# Reshaping an antibody interface against a helix-turn-helix protein

The target, an HTH_XRE domain-containing protein from Propionibacteriaceae: MRLISPEALRQYMSFRHYSVRGLAARVGCSHSTIGFLIKGTRKNTKPEIACKIAEALDCPVDALFVAKVSHVSREVAA

The starting antibody Fv: VH: QVQLVQSGAEVRKPGASVKVSCKASGDSFSSHIYSWVRQAPGQGLEWMGSILVRLGLPAYAQKFQGRVTITADESTSTAYMELSSLRSEDTAIYYCAREDNDIKSLTSWGKGTLVTVSS VL: DIQMTQSPSTLSASIGDRVTITCRASEGDYLNVAWYQQKPGKAPKLLIYKDSNLASGAPSRFSGSGSGTDFTLTISSLQPDDFATYYCQQSITYPSTFGGGTKLEIK

Predicted starting complex, target first:
């Protein structure tokens, strides 16, 4: 899955009171994984990590991430 | 290029509130982050908070949590910062600035709004 | 929170000198830094973004670099127009933080 907006990720983290280390611990990933996603130099992440991030931030996965195959999105929206 | 036009200088007594506006000209107001940075006389720059307009969700420095409210009005392309329970230490120039998403830095700055808090 | 420690706080130098200003983050190997120039009575102006990229309109004598938590701003040959105060900033994580500033005085 690919991060749509590093800006939105950073804003949600602040709103939910997560530091980089705090979110990484909650998700079960390295601090650098979260840090590079916010920085925008790493856009892709495993679907399970993307889902855990969205769950921790209490937001829809599609508010932060897009699947690499968008055909599923069209089918669901119909 | 975005231009940021801030409201005029303000004088307040201790305990009052002040609300500063920052009107953005140009497009893409909704998709950008607007930050408020203050500078007391002879002092450095101090980040107060930021808002990503399309989410309507602000972030605040801990020092200002509970006293500052940052909002945005998409219909007028205007960001606002309101600071309550003013003290003399809040006397400063208050800047608004826009962060460009691909640059991740404050690329456009308003001219600043002097807020003076005196008895 | 990420602290940005900027040094020196004041620097005096002559026209033509090579000047280096440093900024150190308290943690984070994922950070980048912006550098701003501020002249008296004026808003700050972006000089360098993402550690080493020259901002539009900034003179080419300004350069930036960073490694780990250590970041530098360099002026290769100081000009009279460079009299100003310089600030580093990280905005990768919130709260965003500025360094304390470096006042550059021209002899």
């Amino acid at each position: 899955m690919r991060l749509i907006s590093p800006e939105a990720l950073r804003q949600y983290m602040s709103f939910r009171h997560y530091s980089v280390r705090g979110l990484a611990a909650r998700v079960g990933c390295s601090h650098s994984t979260i840090g590079f996603l916010i920085k925008g130099t790493r856009k892709n992440t495993k679907p399970e990590i993307a889902c855990k991030i969205a769950e921790a931030l209490d937001c829809p996965v599609d508010a932060l991430f897009v699947a690499k195959v968008s055909h599923v999105s069209r089918e669901v929206a119909a | 290029q975005v231009q940021l036009v801030q409201s005029g200088a303000e004088v307040r007594k201790p305990g009052a509130s002040v609300k500063v506006s920052c009107k953005a000209s140009g497009d893409s107001f909704s998709s950008h982050i607007y930050s408020w940075v203050r500078q007391a006389p002879g002092q450095g720059l101090e980040w107060m908070g930021s808002i990503l307009v399309r989410l309507g969700l602000p972030a605040y420095a801990q020092k200002f949590q509970g006293r500052v409210t940052i909002t945005a009005d998409e219909s007028t392309s205007t960001a606002y910062m309101e600071l309550s329970s003013l003290r003399s230490e809040d006397t400063a120039i208050y800047y608004c600035a826009r962060e460009d998403n691909d640059i991740k830095s404050l690329t456009s700055w308003g001219k600043g709004t002097l807020v003076t808090v005196s008895s | 929170d990420i602290q940005m420690t900027q040094s020196p706080s004041t620097l005096s130098a002559s026209i033509g000198d090579r000047v280096t200003i440093t900024c150190r983050a308290s943690e984070g190997d994922y950070l980048n830094v912006a550098w701003y120039q501020q002249k008296p009575g004026k808003a700050p102006k972006l000089l360098i973004y993402k550690d080493s990229n020259l901002a539009s309109g900034a003179p080419s004598r300004f350069s930036g670099s960073g490694s780990g938590t250590d970041f530098t701003l360099t002026i290769s040959s100081l000009q009279p127009d460079d009299f100003a105060t310089y600030y580093c900033q990280q905005s990768i994580t919130y709260p965003s933080t500025f360094g304390g500033g470096t006042k550059l005085e021209i002899k």

The site includes helical target residues, among them Glu7, Arg10, Gln11, Ser14, Phe15, Val20, Arg21 and Lys39, and loop residues such as His17 and Ser19. Each chain is numbered sequentially, without an antibody numbering scheme. All structures and binding effects here are computed and would need experiments to confirm them. Each step modifies the baseline, the best design so far.

## 1. Heavy-chain I33L, L52D and A59S, light-chain I92F

Predicted affinity decreases sharply. In the baseline, heavy-chain Ile33 and Leu52 rest against target Glu7, heavy-chain Ala59 grazes target Ser14, and light-chain Ile92 meets target Ile38 and Lys39. The variant has no reliable modelled arrangement. Putting aspartate near Glu7 could cause repulsion, but the four swaps cannot be separated. All are discarded.

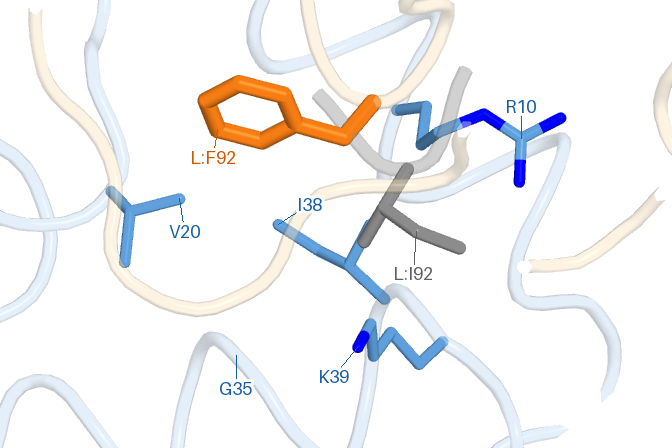
Light-chain I92F near target Ile38 and Lys39, with the old side chain gray, the new one orange and target residues blue. The close-ups each come from a single predicted structure, whose polar contacts are dashed; the text goes by what most predictions agree on, which may be fewer bonds.

## 2. Light-chain G28S

Computed binding goes up, and this becomes the baseline. Neither residue at this CDR-L1 position makes a lasting target contact, so the contacts do not explain the gain. Serine, being less flexible than glycine, may steady the loop.

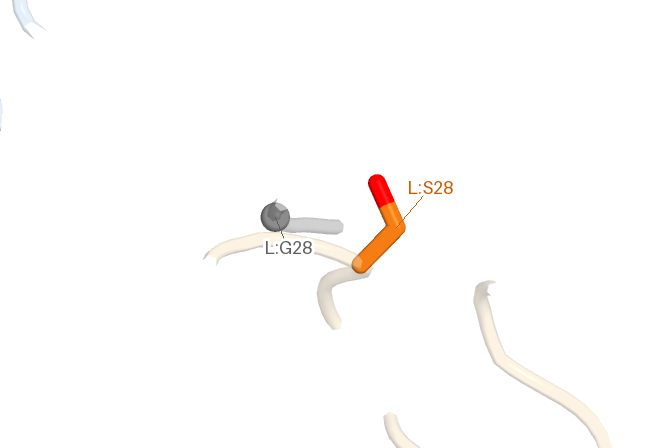
Light-chain G28S, with no target residue close enough to draw.

## 3. Light-chain N32D and Y94G

Predicted affinity increases, and both swaps stay. In CDR-L1, Asn32 only brushes target Lys39, whereas Asp32 forms a salt bridge with it. In CDR-L3, Tyr94 hydrogen-bonds to target Arg10 and Gln11; Gly94 instead uses its backbone to bond with target Ser14 and Tyr18.

Heavy-chain Ser50, Ala59 and Tyr60 also gain contacts with target Gln11, Ser14 and His17, respectively. Removing the ring may let the surfaces settle together, though this step cannot divide the credit.

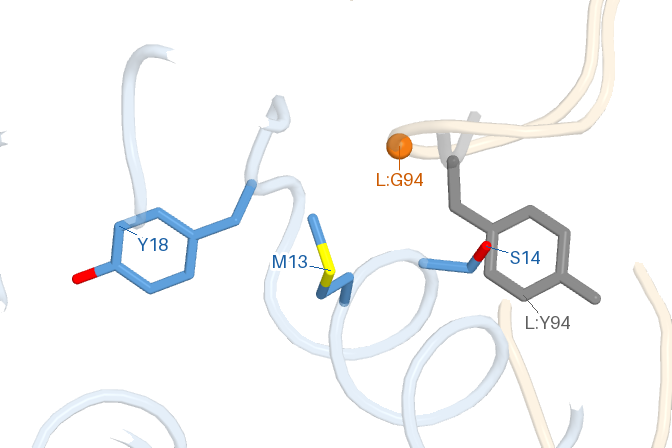
Light-chain Y94G near target Met13, Ser14 and Tyr18, with the old binder laid onto the new pose.

## 4. Heavy-chain L57I

Computed binding barely moves, so leucine remains. Both isomers at this CDR-H2 position lie against target Gln11, Tyr12 and Phe15 and make a backbone hydrogen bond to Gln11. The patch seems to accept either hydrophobic shape.

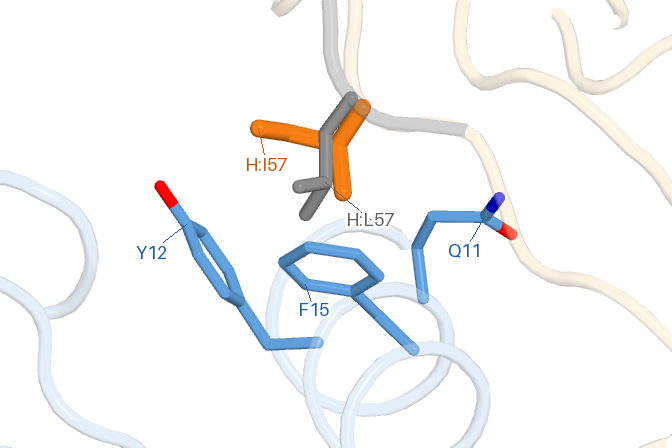
Heavy-chain L57I beside target Gln11, Tyr12 and Phe15.

## 5. Light-chain G94L

Computed binding goes down, and glycine is retained. Leucine contacts target Arg10, Gln11 and Ser14 but gives up glycine's backbone bonds. Heavy-chain Ala59 and Tyr60 also lose their hold on target Ser14 and His17, suggesting that bulk here props the interface apart.

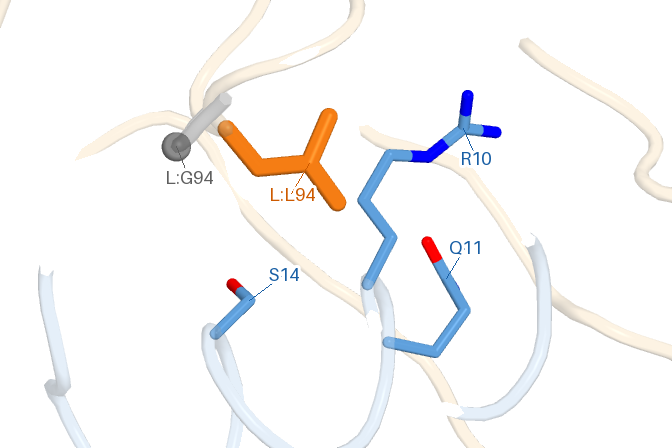
Light-chain G94L near target Arg10, Gln11 and Ser14, with the old binder laid onto the new pose.

## 6. Heavy-chain S50N

Predicted affinity is essentially unchanged, and the baseline stands. In CDR-H2, asparagine preserves serine's side-chain hydrogen bond to target Gln11, although the backbone bond disappears. Either small polar residue appears adequate.

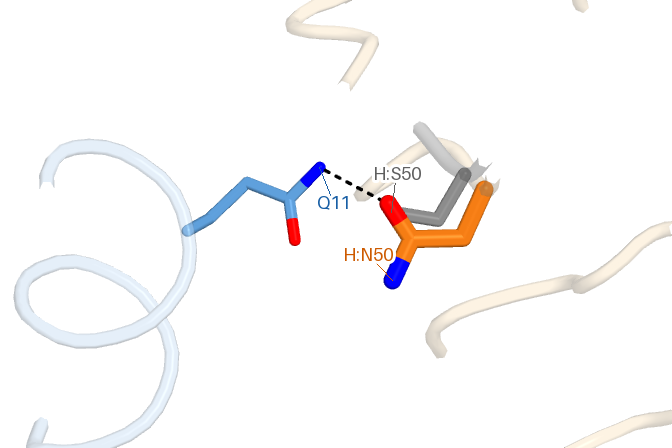
Heavy-chain S50N beside target Gln11.

## 7. Heavy-chain L52R

This swap decreases predicted affinity and is dropped. Leucine in CDR-H2 sits against target Ala8 and Gln11. Arginine also reaches target Glu7 but forms no salt bridge, and heavy-chain Arg54 loses its hydrogen bond to target Ser5. A long, charged side chain probably fits this spot less well than a compact, nonpolar one.

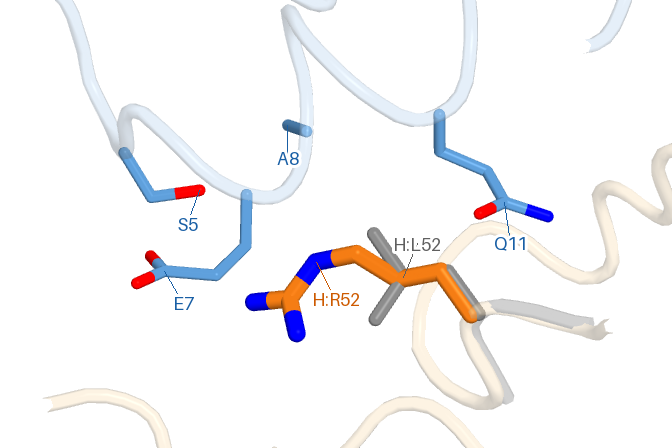
Heavy-chain L52R near target Ser5, Glu7, Ala8 and Gln11.

## 8. Heavy-chain S31D and K104G, light-chain Y30F and S91M

Together these raise computed binding and form the new baseline. Heavy-chain position 31 has no stable contact before or after. In CDR-H3, Gly104 gives up lysine's salt bridge to target Glu7. Light-chain Phe30 keeps tyrosine's packing against target Val20, His31, Ser32 and Gly35 but loses a hydrogen bond to the Ser32 backbone. Light-chain Met91 only skims target Arg10, which serine's backbone had bonded.

These mostly lost contacts do not account for the gain, and no single swap can claim it.

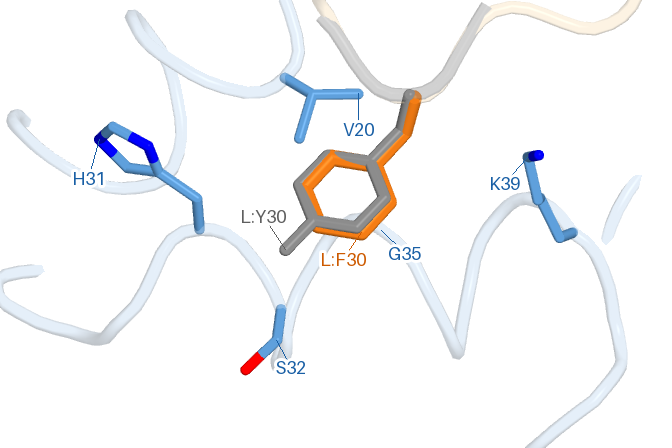
Light-chain Y30F among target Val20, His31, Ser32, Gly35 and Lys39.

## 9. Light-chain F30Y and T93N

Predicted affinity decreases, so neither swap is kept. Tyr30 adds contact with target Lys39. In CDR-L3, Asn93 keeps threonine's contact with target Ser19 and bonds to the backbone of target Val20. Meanwhile, light-chain Asp29 loses its own bond to that backbone, and light-chain Glu27 loses its salt bridge to target Arg21. The new contacts may displace better ones, though either swap could be responsible.

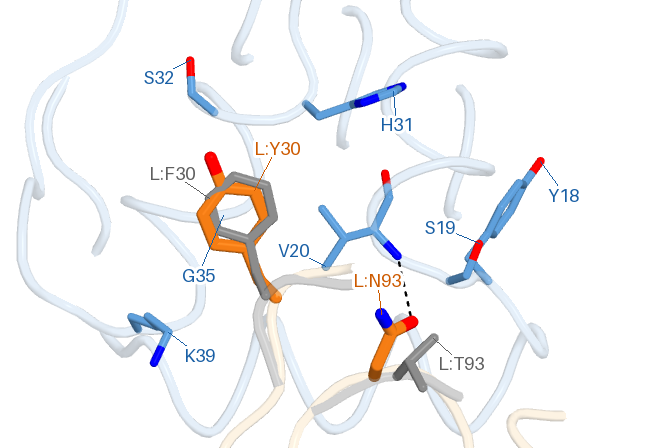
Light-chain F30Y and T93N near target Ser19, Val20, Ser32 and Lys39.

## 10. Heavy-chain G104R

Computed binding goes up, and arginine joins the baseline. Where glycine hardly reaches target Arg10, arginine lies along both Arg10 and Lys39 and hydrogen-bonds to the Lys39 backbone. This apparently outweighs the nearby positive charges and the loss of the salt bridge between light-chain Asp32 and target Lys39.

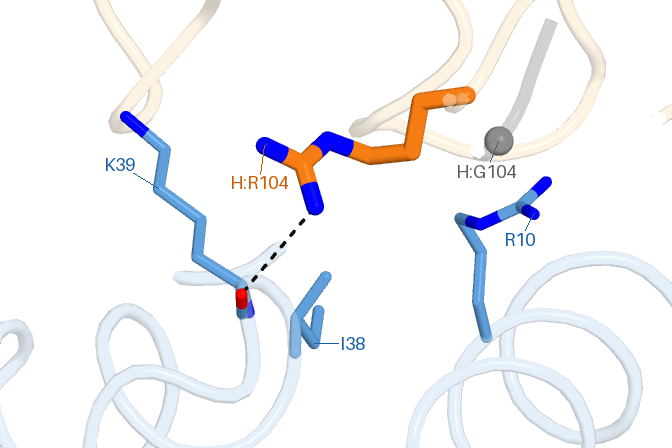
Heavy-chain G104R near target Arg10, Ile38 and Lys39.

## 11. Light-chain P95R

With this swap, computed binding goes down, and proline stays. Proline in CDR-L3 rests against target His17. Arginine hydrogen-bonds to that histidine instead, while heavy-chain Tyr60 loses its backbone bond to it. The exchange seems a poor one, and removing proline may also loosen the loop.

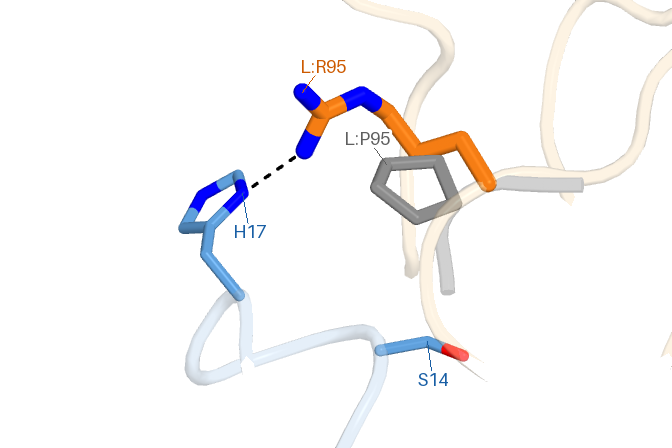
Light-chain P95R near target Ser14 and His17.

## 12. Heavy-chain E99R

Predicted affinity decreases, leaving the baseline in place. Glu99 in CDR-H3 forms a salt bridge with target Arg10, despite lying near the acidic target Glu7. Arginine replaces that attraction with a like-charge approach to Arg10, a likely cause of the decline. Heavy-chain Asp102 also loses its backbone bond to Glu7.

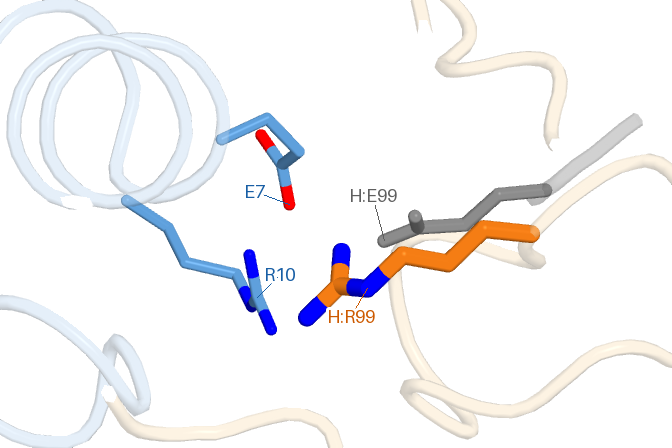
Heavy-chain E99R near target Glu7 and Arg10.

## 13. Light-chain E27L

Computed binding holds level, and glutamate is kept. Its salt bridge from CDR-L1 to target Arg21 gives way to leucine packing against the same residue. Either that packing compensates or the bridge contributes little.

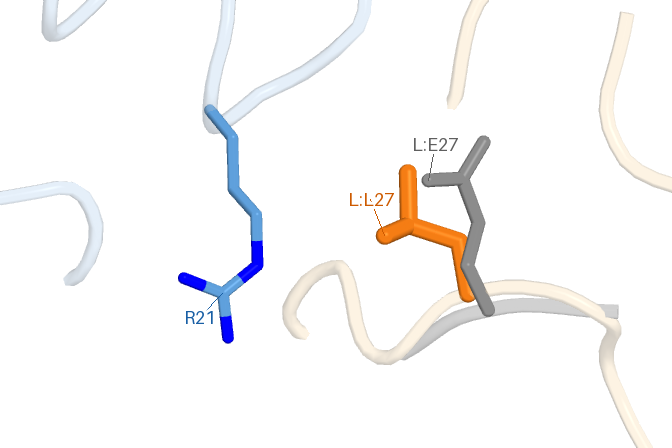
Light-chain E27L beside target Arg21.

## 14. Heavy-chain N101H

There is no appreciable change in predicted affinity, so the swap is set aside. Asparagine in CDR-H3 rests against target Glu7, while histidine only grazes it. This contact appears to matter little.

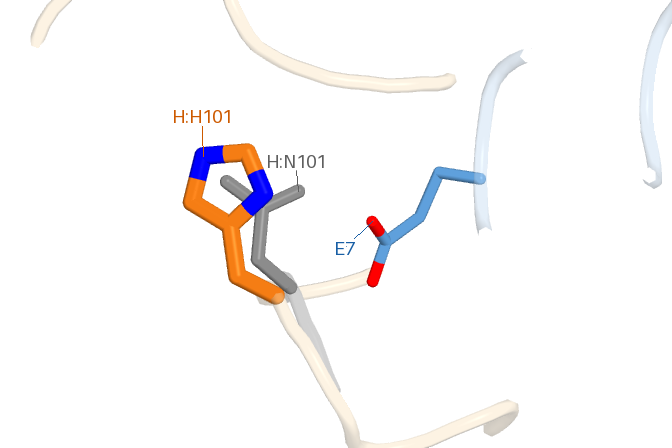
Heavy-chain N101H beside target Glu7.

## 15. Heavy-chain P58V

Computed binding goes down steeply, and proline is retained. Both residues make only glancing contact with target Phe15, yet the surrounding interface shifts. Heavy-chain Ile33, Ser50 and Leu52 now meet Phe15 and lose their respective contacts with target Glu7, Gln11 and Ala8. Proline probably holds CDR-H2 in a shape that aligns its neighbors.

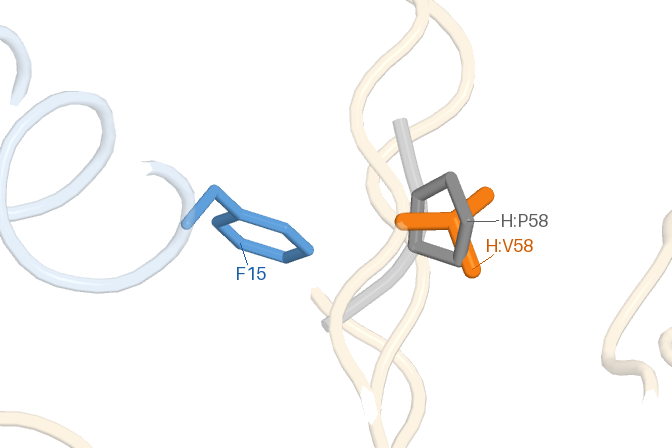
Heavy-chain P58V near target Phe15, with the old binder laid onto the new pose.

## 16. Light-chain G94Y

Predicted affinity decreases greatly, and the swap is discarded. Glycine now only lightly touches target Ser14 and Tyr18, whereas tyrosine hydrogen-bonds to target Arg10 and lies against Gln11 and Ser14. As with leucine, however, heavy-chain Ala59 and Tyr60 lose their contacts. Glycine's value seems to lie in the room it leaves.

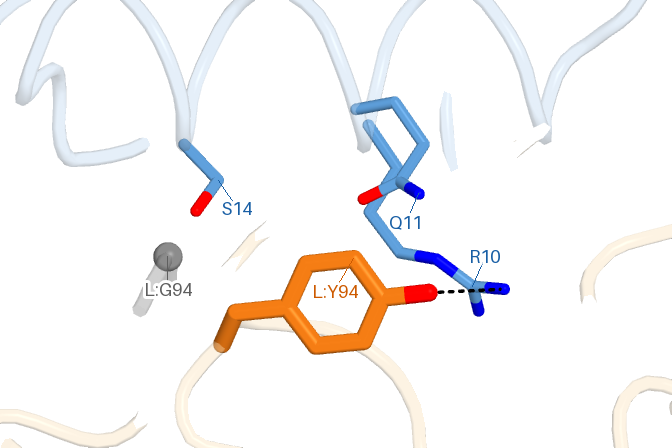
Light-chain G94Y near target Arg10, Gln11 and Ser14.

## What the predictions favor

The best design comes from step 10, with a confidently modelled interface and far higher predicted affinity than the start. It carries heavy-chain S31D and K104R and light-chain G28S, Y30F, N32D, S91M and Y94G.

Its sequence: VH: QVQLVQSGAEVRKPGASVKVSCKASGDSFSDHIYSWVRQAPGQGLEWMGSILVRLGLPAYAQKFQGRVTITADESTSTAYMELSSLRSEDTAIYYCAREDNDIRSLTSWGKGTLVTVSS VL: DIQMTQSPSTLSASIGDRVTITCRASESDFLDVAWYQQKPGKAPKLLIYKDSNLASGAPSRFSGSGSGTDFTLTISSLQPDDFATYYCQQMITGPSTFGGGTKLEIK

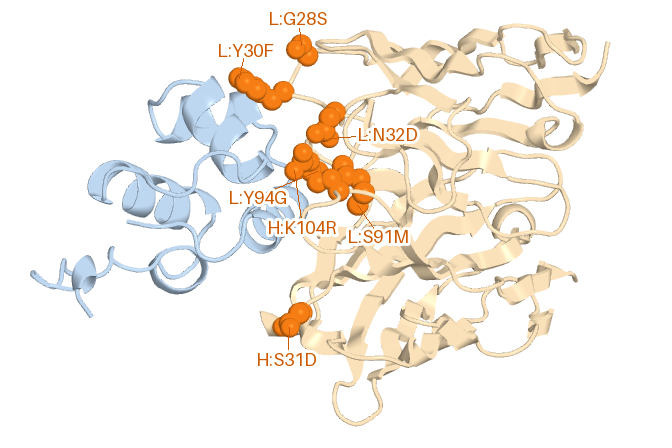
The final complex, with the target pale blue, the binder pale orange and side chains that differ from the start as orange spheres.

On the heavy chain, the predictions favor nonpolar side chains against target Ala8, Gln11, Tyr12 and Phe15: leucine at 52 and leucine or isoleucine at 57. Serine or asparagine at 50 bonds to target Gln11, and proline at 58 appears to support this loop. Target Arg10 is best met by glutamate at 99, with arginine at 104 reaching across to the target Lys39 backbone.

On the light chain, they favor serine at 28, glycine at 94 and proline at 95. Phe30 covers target Val20 and Gly35, and Asp29 pairs with target Arg21, though neither is tested alone. Light-chain 27 and heavy-chain 101 each tolerate the one alternative tried.

The changes to avoid are bulk at light-chain 94, replacement of either proline, and arginine at heavy-chain 52 or 99. Against this target, a new contact is a poor bargain when it disturbs the fit of its neighbors.